The target was the plasmid stabilization protein from Pseudomonadota.

Target sequence: MRLVQWSNDALDDLEKQIVHIAMDNATAARQVAKRIRETGDALKEFATGRPGRVSGTYEKSVNRLPYIIVYALNDGDTVLTILRVVHTARNWPEDDWPER

Starting binder sequence: MDIKEIIEELLELPDDFEFFILAFVLVELVARKRKKSGEDDESDEKVEKLEEIVREARRSDSGDFRPDRPAFIELARELLEKD

Computed backbone of the complex, before any changes:
């Protein structure tokens, strides 16, 4: 339904994170990149992030990884632009919910 | 991290995004190795061509991250085989 675009800033962020990981473990780096890509792509159907710290932006946590995707929507919600990929240095509260 | 092993993995990746990611990693590793060795201008030109292929994949109008795989792999092999 909506188009997902990755901004140059977001791609730069992603590349920086990936190089850092890849110095020690190329397999882990590829898996992290894939998970971030999948989280961003899923927003094309369900933009489930919360309002971001910057007005007009939204933030979506990458499940079980210390990354947040920051994005914005155009008028009409036809284009979603991923603006940043941010590494969090924090342990998250437990979110282990029973499956239903 | 062995650069030769990354090239071998690139040959087997069907997904363009995964190829793009590993290609980017390869370019960064090669660039760092060249800074340590102080290599000549010809090697700099090849690294710049590799960087351009990755940059073009990022700028795809469709957002498909579609690199020129044959050009990338051949050029990367030339850099490693001469060194």
């Amino acid at each position: 339904m909506r188009l997902v675009q990755w901004s140059n800033d977001a791609l730069d962020d992603l590349e920086k994170q990936i190089v850092h990981i890849a110095m020690d473990n190329a397999t882990a780096a590829r898996q992290v990149a894939k998970r971030i890509r999948e989280t961003g792509d899923a927003l094309k159907e369900f933009a489930t992030g919360r309002p971001g710290r910057v007005s007009g932006t939204y933030e979506k946590s990458v499940n079980r990884l210390p990354y947040i995707i920051v994005y914005a929507l155009n008028d009409g919600d036809t284009v979603l632009t991923i603006l940043r990929v941010v590494h969090t240095a924090r342990n998250w509260p437990e979110d282990d919910w029973p499956e239903r | 991290m062995d650069i030769k092993e990354i090239i071998e993995e690139l040959l087997e990746l069907p997904d363009d995004f995964e190829f793009f990611i590993l290609a980017f990693v390869l370019v960064e590793l090669v660039a760092r190795k060249r800074k340590k060795s102080g290599e000549d201008d010809e090697s700099d030109e090849k690294v710049e061509k590799l960087e351009e292929i990755v940059r073009e994949a990022r700028r795809s109008d469709s957002g498909d991250f579609r690199p020129d795989r044959p050009a990338f792999i051949e050029l990367a092999r030339e850099l490693l085989e001469k060194d």

All structures and binding effects reported here were computed by a model; none was measured in the laboratory.

## Mutant 1: F24A, D61S, F65Y

As far as binding the target goes, the combination of F24A, D61S and F65Y was predicted to be detrimental, by a plain margin. The starting design therefore remained the template, the best design so far. Its Phe24, on helix 2, packed on target Glu15 and Val19, and its loop residue Phe65 lay against target Leu11 and Arg37. Asp61 had no steady contact. The mutant's pose was too uncertain to show what replaced these contacts. Alanine offers much less surface than phenylalanine, which may have contributed, but the three swaps were not separated.

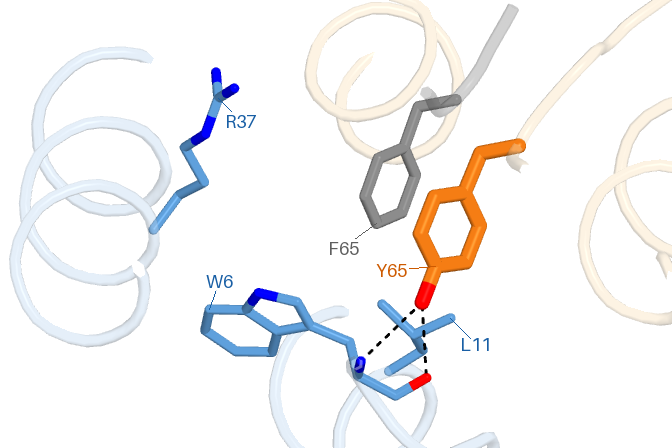
Close-up of F65Y, with the old side chain in gray, the new one in orange and target residues Trp6, Leu11 and Arg37 in blue. Here and below, any dashes link polar atoms that lie close in one sampled model; the text goes by what most predictions agree on, which may be fewer bonds.

## Mutant 2: L13Q, R58Q

The binder with L13Q and R58Q was predicted to underperform the template by a large margin, and neither swap was kept. Leu13, in a loop, had only grazed target Arg30. Arg58, on helix 3, did far more: it hydrogen-bonded to Asn8, including its backbone, packed on Leu11 and Glu15, and formed salt bridges with Asp12 and Glu15, all on the target. The mutant's own contacts could not be modelled reliably. Glutamine is neutral and cannot form those salt bridges, a likely part of the loss.

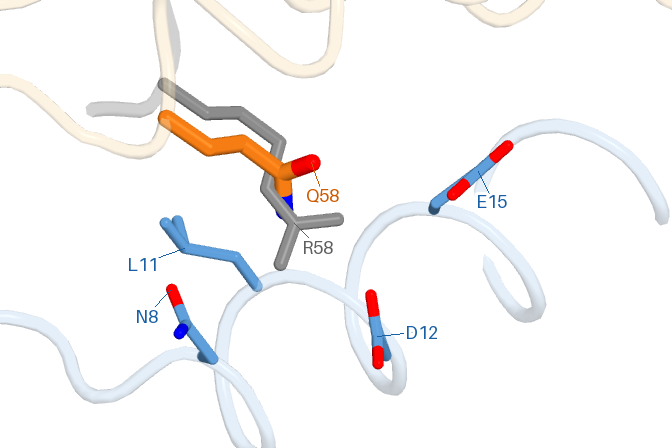
Close-up of R58Q beside target residues Asn8, Leu11, Asp12 and Glu15.

## Mutant 3: L13V, R58H

Bottom line on L13V with R58H: predicted binding was essentially unaffected, and the template stayed as it was. Val13 packed on target Arg30, which Leu13 had only grazed. His58 kept the packing on target Leu11 but lost arginine's hydrogen bonds and salt bridges. Elsewhere, binder Met1 gained packing on target Met23, Glu9 a hydrogen bond to Thr27, and Phe17 packing on Trp6, while Phe17, Phe24 and Val25 each gave up a contact. These gains may have offset the polar contacts lost at position 58.

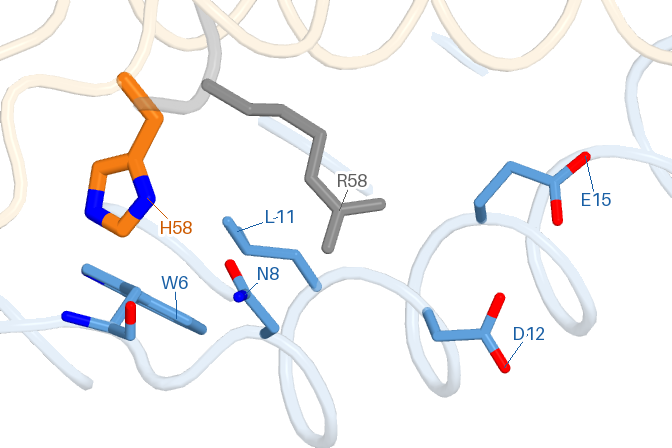
Close-up of R58H beside target residues Trp6, Asn8, Leu11, Asp12 and Glu15.

## Mutant 4: L22E, L29M

Per the run, L22E together with L29M appeared to compromise binding, a plain predicted loss, so the template was unchanged. Both positions are on helix 2. Leu22 had packed on target Arg30, and Leu29 on target Met23. No dependable pose was available for the mutant, so the fate of these contacts is unknown. A glutamate near Arg30 might have been expected to help through opposite charge; the contacts do not explain why the pair fared worse, nor which swap was responsible.

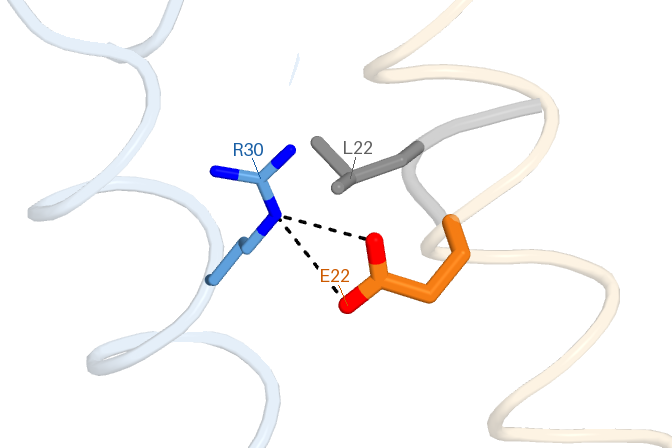
Close-up of L22E beside target residue Arg30.

## Mutant 5: R58N, F65Y

Our model estimated that R58N with F65Y strongly diminished binding, and the template was retained. The swaps replaced Arg58, with its hydrogen bonds to target Asn8 and salt bridges to Asp12 and Glu15, and Phe65, which packed on target Leu11 and Arg37. The new contacts were not confidently placed. Asparagine is shorter than arginine and uncharged, so it probably could not replace that network. The share owed to tyrosine at position 65 remained unknown.

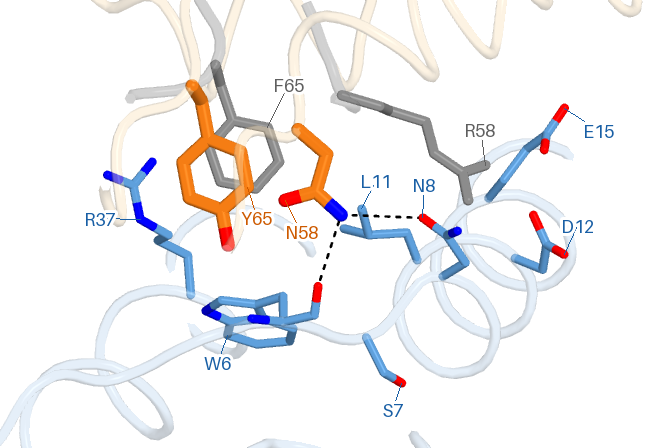
Close-up of R58N and F65Y beside target residues Trp6, Ser7, Asn8, Leu11, Asp12, Glu15 and Arg37.

## Mutant 6: R58W, F65Y

As far as binding the target goes, R58W plus F65Y was predicted to be neutral, and the template was not replaced. The binder shifted on the target. Trp58 gave up arginine's polar contacts but packed on target Trp6, Leu11, Leu14, Ala33 and Arg37, and its backbone hydrogen-bonded to Arg37. Tyr65 exchanged Phe65's packing for a hydrogen bond to the same arginine. The broad aromatic surface of tryptophan plausibly compensated for the lost salt bridges, though only with a changed pose.

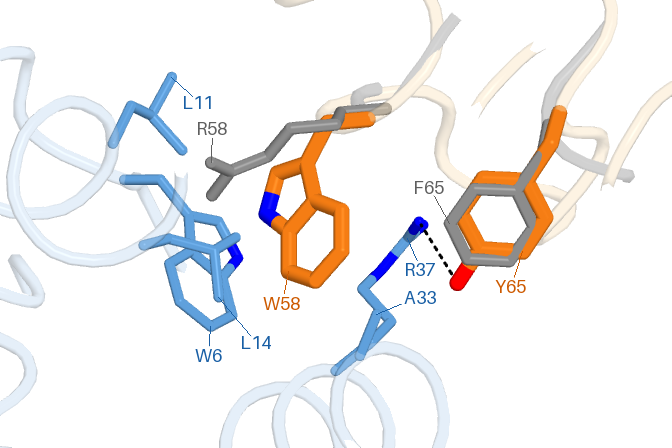
Close-up of R58W and F65Y, the old binder laid onto the new pose, with target residues Trp6, Leu11, Leu14, Ala33 and Arg37.

## Mutant 7: I21P, V25L

The binder with I21P and V25L was predicted to underperform the template by a wide margin, and both swaps were dropped. The two residues sit one turn apart on helix 2, where Ile21 packed on target Ala33 and Val25 on target Ala22. The mutant's interface could not be placed with confidence. Proline tends to disrupt a helix when introduced within it, and that is a reasonable suspect here, because helix 2 supplied many of the template's contacts. V25L was not tested apart from it.

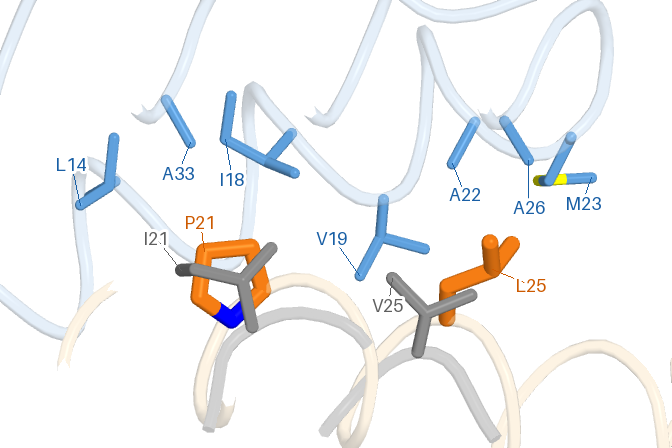
Close-up of I21P and V25L beside target residues Leu14, Ile18, Val19, Ala22, Met23, Ala26 and Ala33.

## Mutant 8: E9D, E18M, I21K

Bottom line on E9D, E18M and I21K: plainly poorer predicted binding, with the template left in place. Glu9 on helix 1 and Glu18 on helix 2 had both formed salt bridges with target Arg30, while Ile21 packed on target Ala33. The replacement contacts were too uncertain to interpret. Methionine removes one negative charge facing Arg30, and lysine puts a positive charge where a greasy side chain had been; either could have hurt, but the trial cannot tell them apart.

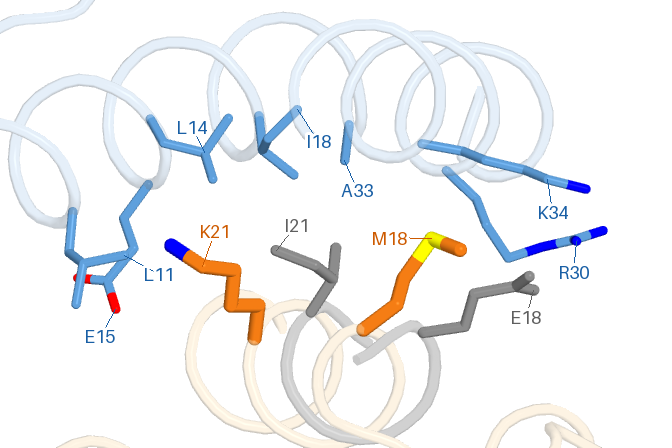
Close-up of E18M and I21K, laid onto the earlier design's pose, with target residues Leu11, Leu14, Glu15, Ile18, Arg30, Ala33 and Lys34.

## Mutant 9: L13I, L22M

Per the run, L13I with L22M appeared to boost binding by a large margin, and both swaps were carried into a new template. Ile13 packed on target Arg30, which Leu13 had only grazed. Met22 kept Leu22's packing on Arg30 and added target Ala29. Nearby, Glu9 gained packing and a hydrogen bond to target Thr27, and the backbone of Glu12 hydrogen-bonded to Arg30. Some packing by Phe17, Ile21 and Val25 was lost. The fuller nonpolar contact around Arg30 may account for the gain, with credit shared between the swaps.

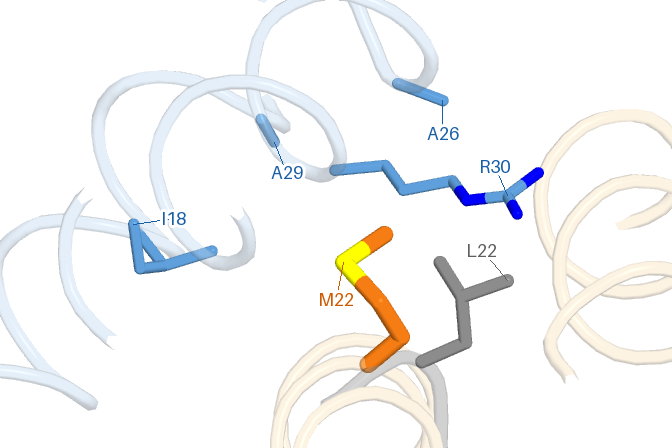
Close-up of L22M beside target residues Ile18, Ala26, Ala29 and Arg30.

## Mutant 10: F17H, R58Q

Our model estimated that F17H with R58Q greatly diminished binding, and the template was kept. In it, Phe17 on helix 2 packed on target Trp6, Leu11, Leu14 and Arg37. Arg58 still hydrogen-bonded to Asn8, packed on Leu11 and bridged Asp12 and Glu15. The mutant had no trustworthy pose. Histidine is more polar than phenylalanine and glutamine lacks arginine's charge, so both swaps plausibly weakened the interface; their separate costs were not resolved.

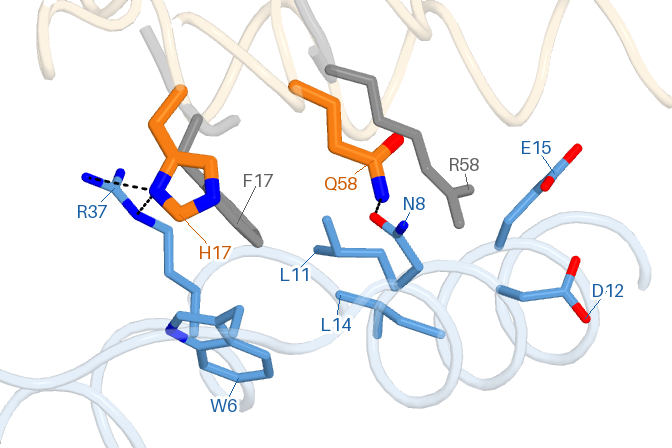
Close-up of F17H and R58Q beside target residues Trp6, Asn8, Leu11, Asp12, Leu14, Glu15 and Arg37.

## Mutant 11: F20I, R58H

As far as binding the target goes, F20I plus R58H was predicted to be detrimental, by a plain margin, and the template stood. Phe20, on helix 2, had lightly touched target Leu11 and Glu15; Ile20 made no steady contact. His58 retained a hydrogen bond to Asn8 and packing on Leu11 but not the salt bridges to Asp12 and Glu15. Losing those charge pairs may have mattered, although R58H had been tolerated alongside L13V, so the partner swap or template could also be involved.

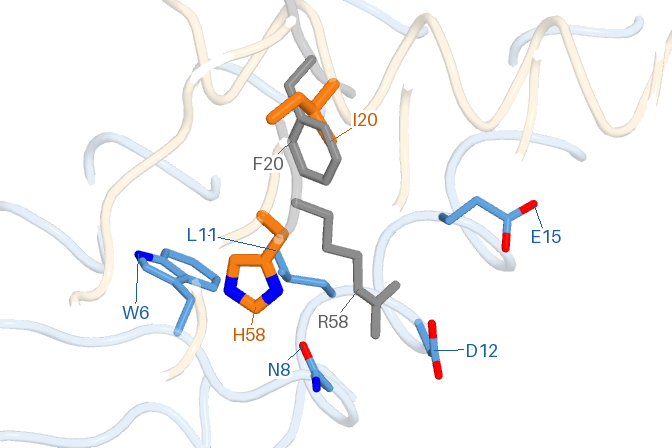
Close-up of R58H and F20I beside target residues Trp6, Asn8, Leu11, Asp12 and Glu15.

## Mutant 12: E18D, F24A

The binder with E18D and F24A was predicted to outbind the template by a plain margin, and both swaps were carried forward. Glu18 had bridged target Arg30 and packed on Lys34. The shorter Asp18 kept the negative charge, packed on Lys34 and Arg37, and bridged Arg37 instead. Ala24 still packed on target Glu15 but lost Phe24's contact with Val19. The preserved charge at position 18 suits this basic patch, a plausible benefit, though the trial did not isolate it from F24A.

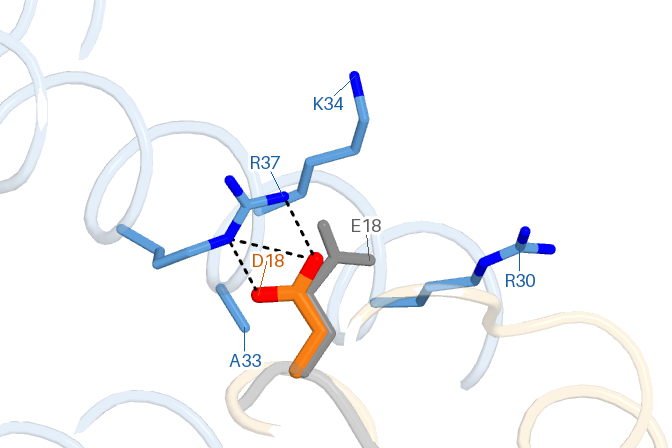
Close-up of E18D beside target residues Arg30, Ala33, Lys34 and Arg37.

## Mutant 13: E12Q, F65Y

Bottom line on E12Q with F65Y: predicted binding was about the same, so neither swap entered the template. Glu12, on helix 1, had bridged target Arg30 and hydrogen-bonded to it through its backbone; Gln12 made no steady contact. Tyr65 only brushed target Trp6 and Leu11, where Phe65 had packed on Leu11. Binder Phe20 gained packing on that same leucine, which may have covered part of the loss.

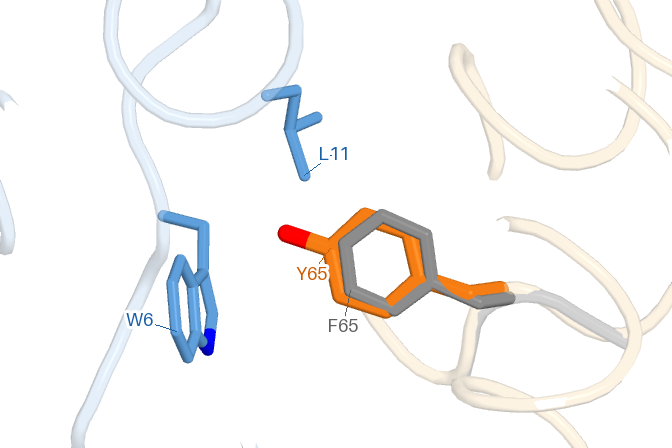
Close-up of F65Y beside target residues Trp6 and Leu11.

## Mutant 14: D2P, D15N, K35R

Per the run, D2P, D15N and K35R together appeared to boost binding, a plain predicted gain, and all three became part of the template. Pro2, near the binder's start, packed on target Met23, which Asp2 had not touched. In another loop, Asn15 replaced Asp15's salt bridge to target Arg37 with a hydrogen bond and kept the packing. Residue 35 had no steady contact before or after. The added nonpolar contact at position 2 is one possible source of the gain.

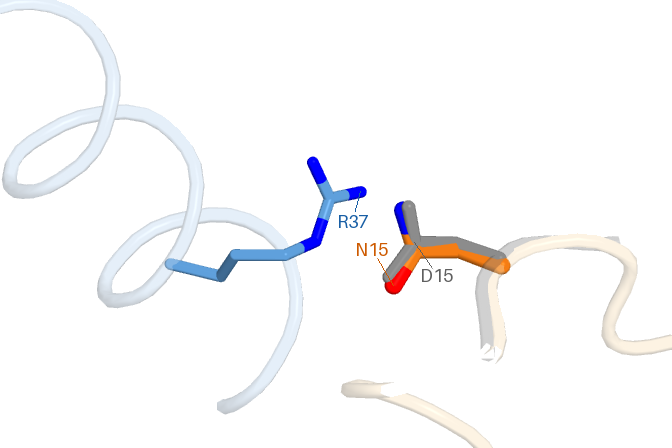
Close-up of D15N beside target residue Arg37.

## Mutant 15: N15S, V25A

Our model estimated that N15S with V25A did not noticeably change binding, and the template was kept. Ser15 held the hydrogen bond to target Arg37 but lost Asn15's packing. Ala25 still packed on target Ile18 and Val19, as Val25 had. Binder Ile6 and Leu29 gained packing on target Ala22 and Val19, respectively. Since the main contacts survived in smaller form, the neutral result is unsurprising.

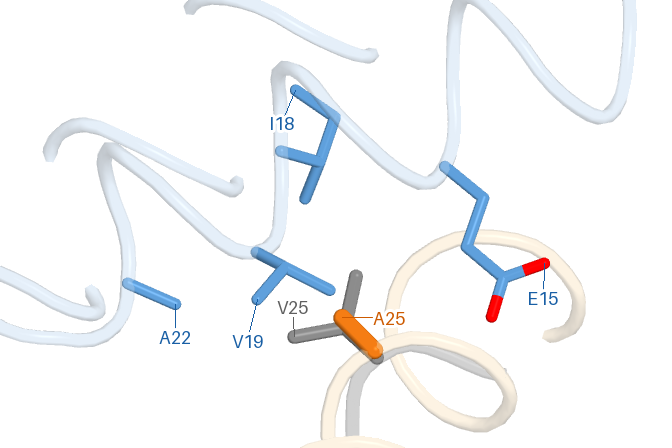
Close-up of V25A beside target residues Glu15, Ile18, Val19 and Ala22.

## Mutant 16: D18A, R58Q, F65L

As far as binding the target goes, D18A, R58Q and F65L were together predicted to be strongly detrimental, and the template was unchanged. Ala18 lost all steady contact, including Asp18's salt bridge to target Arg37. Gln58 kept only a hydrogen bond to target Asp12, whereas Arg58 had bridged Asp12, bonded to Asn8 and packed on Leu11. Leu65 packed on Leu11 much as Phe65 had. The loss of two charged partners is the likeliest explanation, without a way to divide the cost.

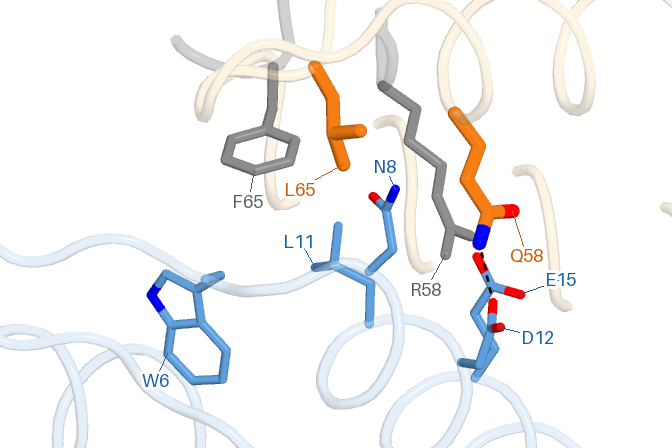
Close-up of R58Q and F65L beside target residues Trp6, Asn8, Leu11, Asp12 and Glu15.

## Mutant 17: P2M, N15D, R58Y

The binder with P2M, N15D and R58Y was predicted to underperform the template by a plain margin, and none of the swaps was kept. Met2 still packed on target Met23, and Asp15 restored a salt bridge to target Arg37. Tyr58 packed on target Asn8 and Leu11 and hydrogen-bonded to Asn8, but lost the salt bridge to Asp12. Tyrosine's lack of positive charge may therefore explain some of the drop.

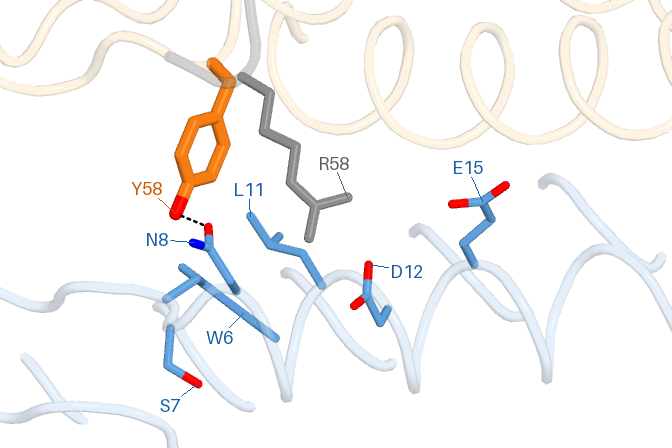
Close-up of R58Y beside target residues Trp6, Ser7, Asn8, Leu11, Asp12 and Glu15.

## Mutant 18: D18G, I21L

Bottom line on D18G with I21L: much poorer predicted binding, and the template remained. Gly18 barely reached target Arg37, losing Asp18's salt bridge and its packing on Lys34. Leu21 kept Ile21's contact with target Leu14 but exchanged Ile18 for Ala33. Glycine has no side chain to pair with the basic residues and also loosens helices, so it is the more suspect swap, though the pair was not separated.

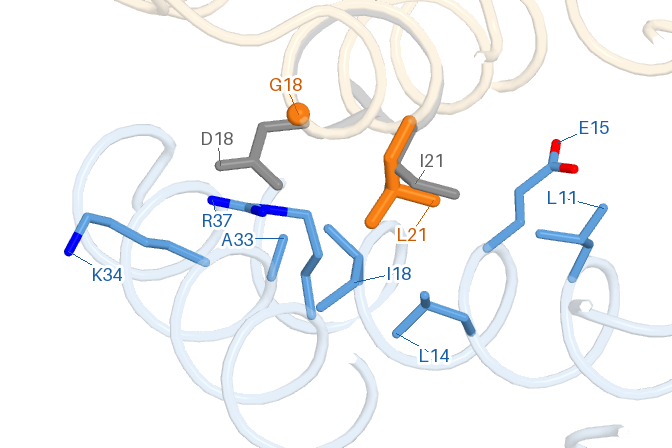
Close-up of I21L and D18G beside target residues Leu11, Leu14, Glu15, Ile18, Ala33, Lys34 and Arg37.

## Mutant 19: E12I, F17M

Per the run, E12I with F17M appeared to be neutral, and neither swap was adopted. Ile12 packed on target Arg30 in place of Glu12's backbone hydrogen bond. Met17 kept Phe17's packing on target Trp6 and Arg37 but lost Leu11 and Leu14. Methionine is still nonpolar, which may be why the reduced contact was tolerated, perhaps helped by Ile12.

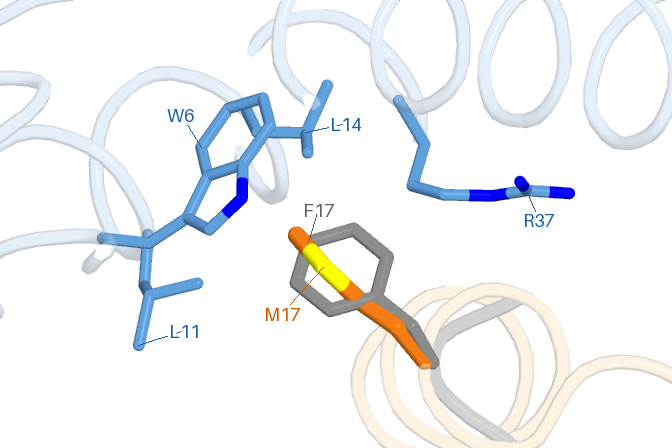
Close-up of F17M beside target residues Trp6, Leu11, Leu14 and Arg37.

## Final design

The best design overall was the template formed at mutant 14. It combined D2P, L13I, D15N, E18D, L22M, F24A and K35R, and was predicted to bind far better than the starting design, with a confidently modelled interface.

Final binder sequence: MPIKEIIEELLEIPNDFDFFIMAAVLVELVARKRRKSGEDDESDEKVEKLEEIVREARRSDSGDFRPDRPAFIELARELLEKD

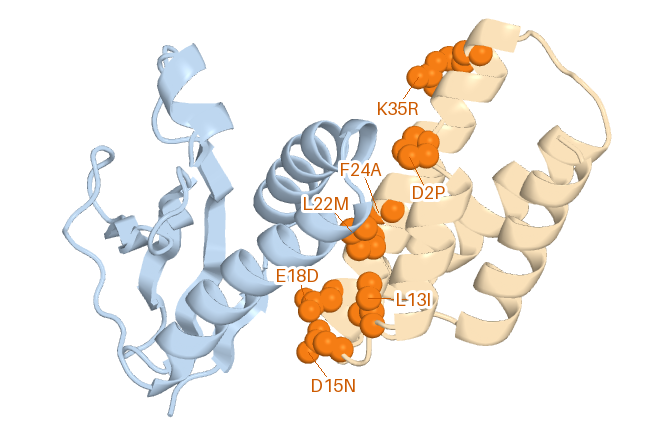
The whole final complex, with the target in pale blue, the binder in pale orange and the side chains that differ from the start as orange spheres.

## What this target wants from a binder

The predictions favored a binder that pairs charge with the target's polar and basic residues and fills the spaces between them with nonpolar side chains. At position 58, arginine was the safest choice, reaching target Asn8, Leu11 and Asp12. No replacement improved on it: glutamine and asparagine accompanied large losses, tyrosine a plain one, histidine mixed results, and tryptophan held level only with a shifted pose.

Position 18 favored a negative charge facing target Lys34 and Arg37. Aspartate was part of a gain, while methionine, alanine and glycine all appeared in weaker combinations. Position 15 favored a small polar side chain near Arg37, with asparagine in the best design and serine tolerated.

Around target Arg30, isoleucine at 13 and methionine at 22 arrived together with the largest gain; glutamine at 13 and glutamate at 22 appeared in losing combinations. Position 17 favored a nonpolar side chain against target Trp6 and Arg37, with phenylalanine or methionine acceptable and histidine suspect. Position 21 favored isoleucine; proline, lysine and leucine all came with losses. Alanine sufficed at 24 in the best design, despite an earlier losing combination, and position 25 tolerated valine or alanine.

The predictions advised against removing charge at 58 or 18 and against placing proline or glycine within helix 2. Because every mutant carried more than one swap, these preferences remain inferences about positions, not isolated effects.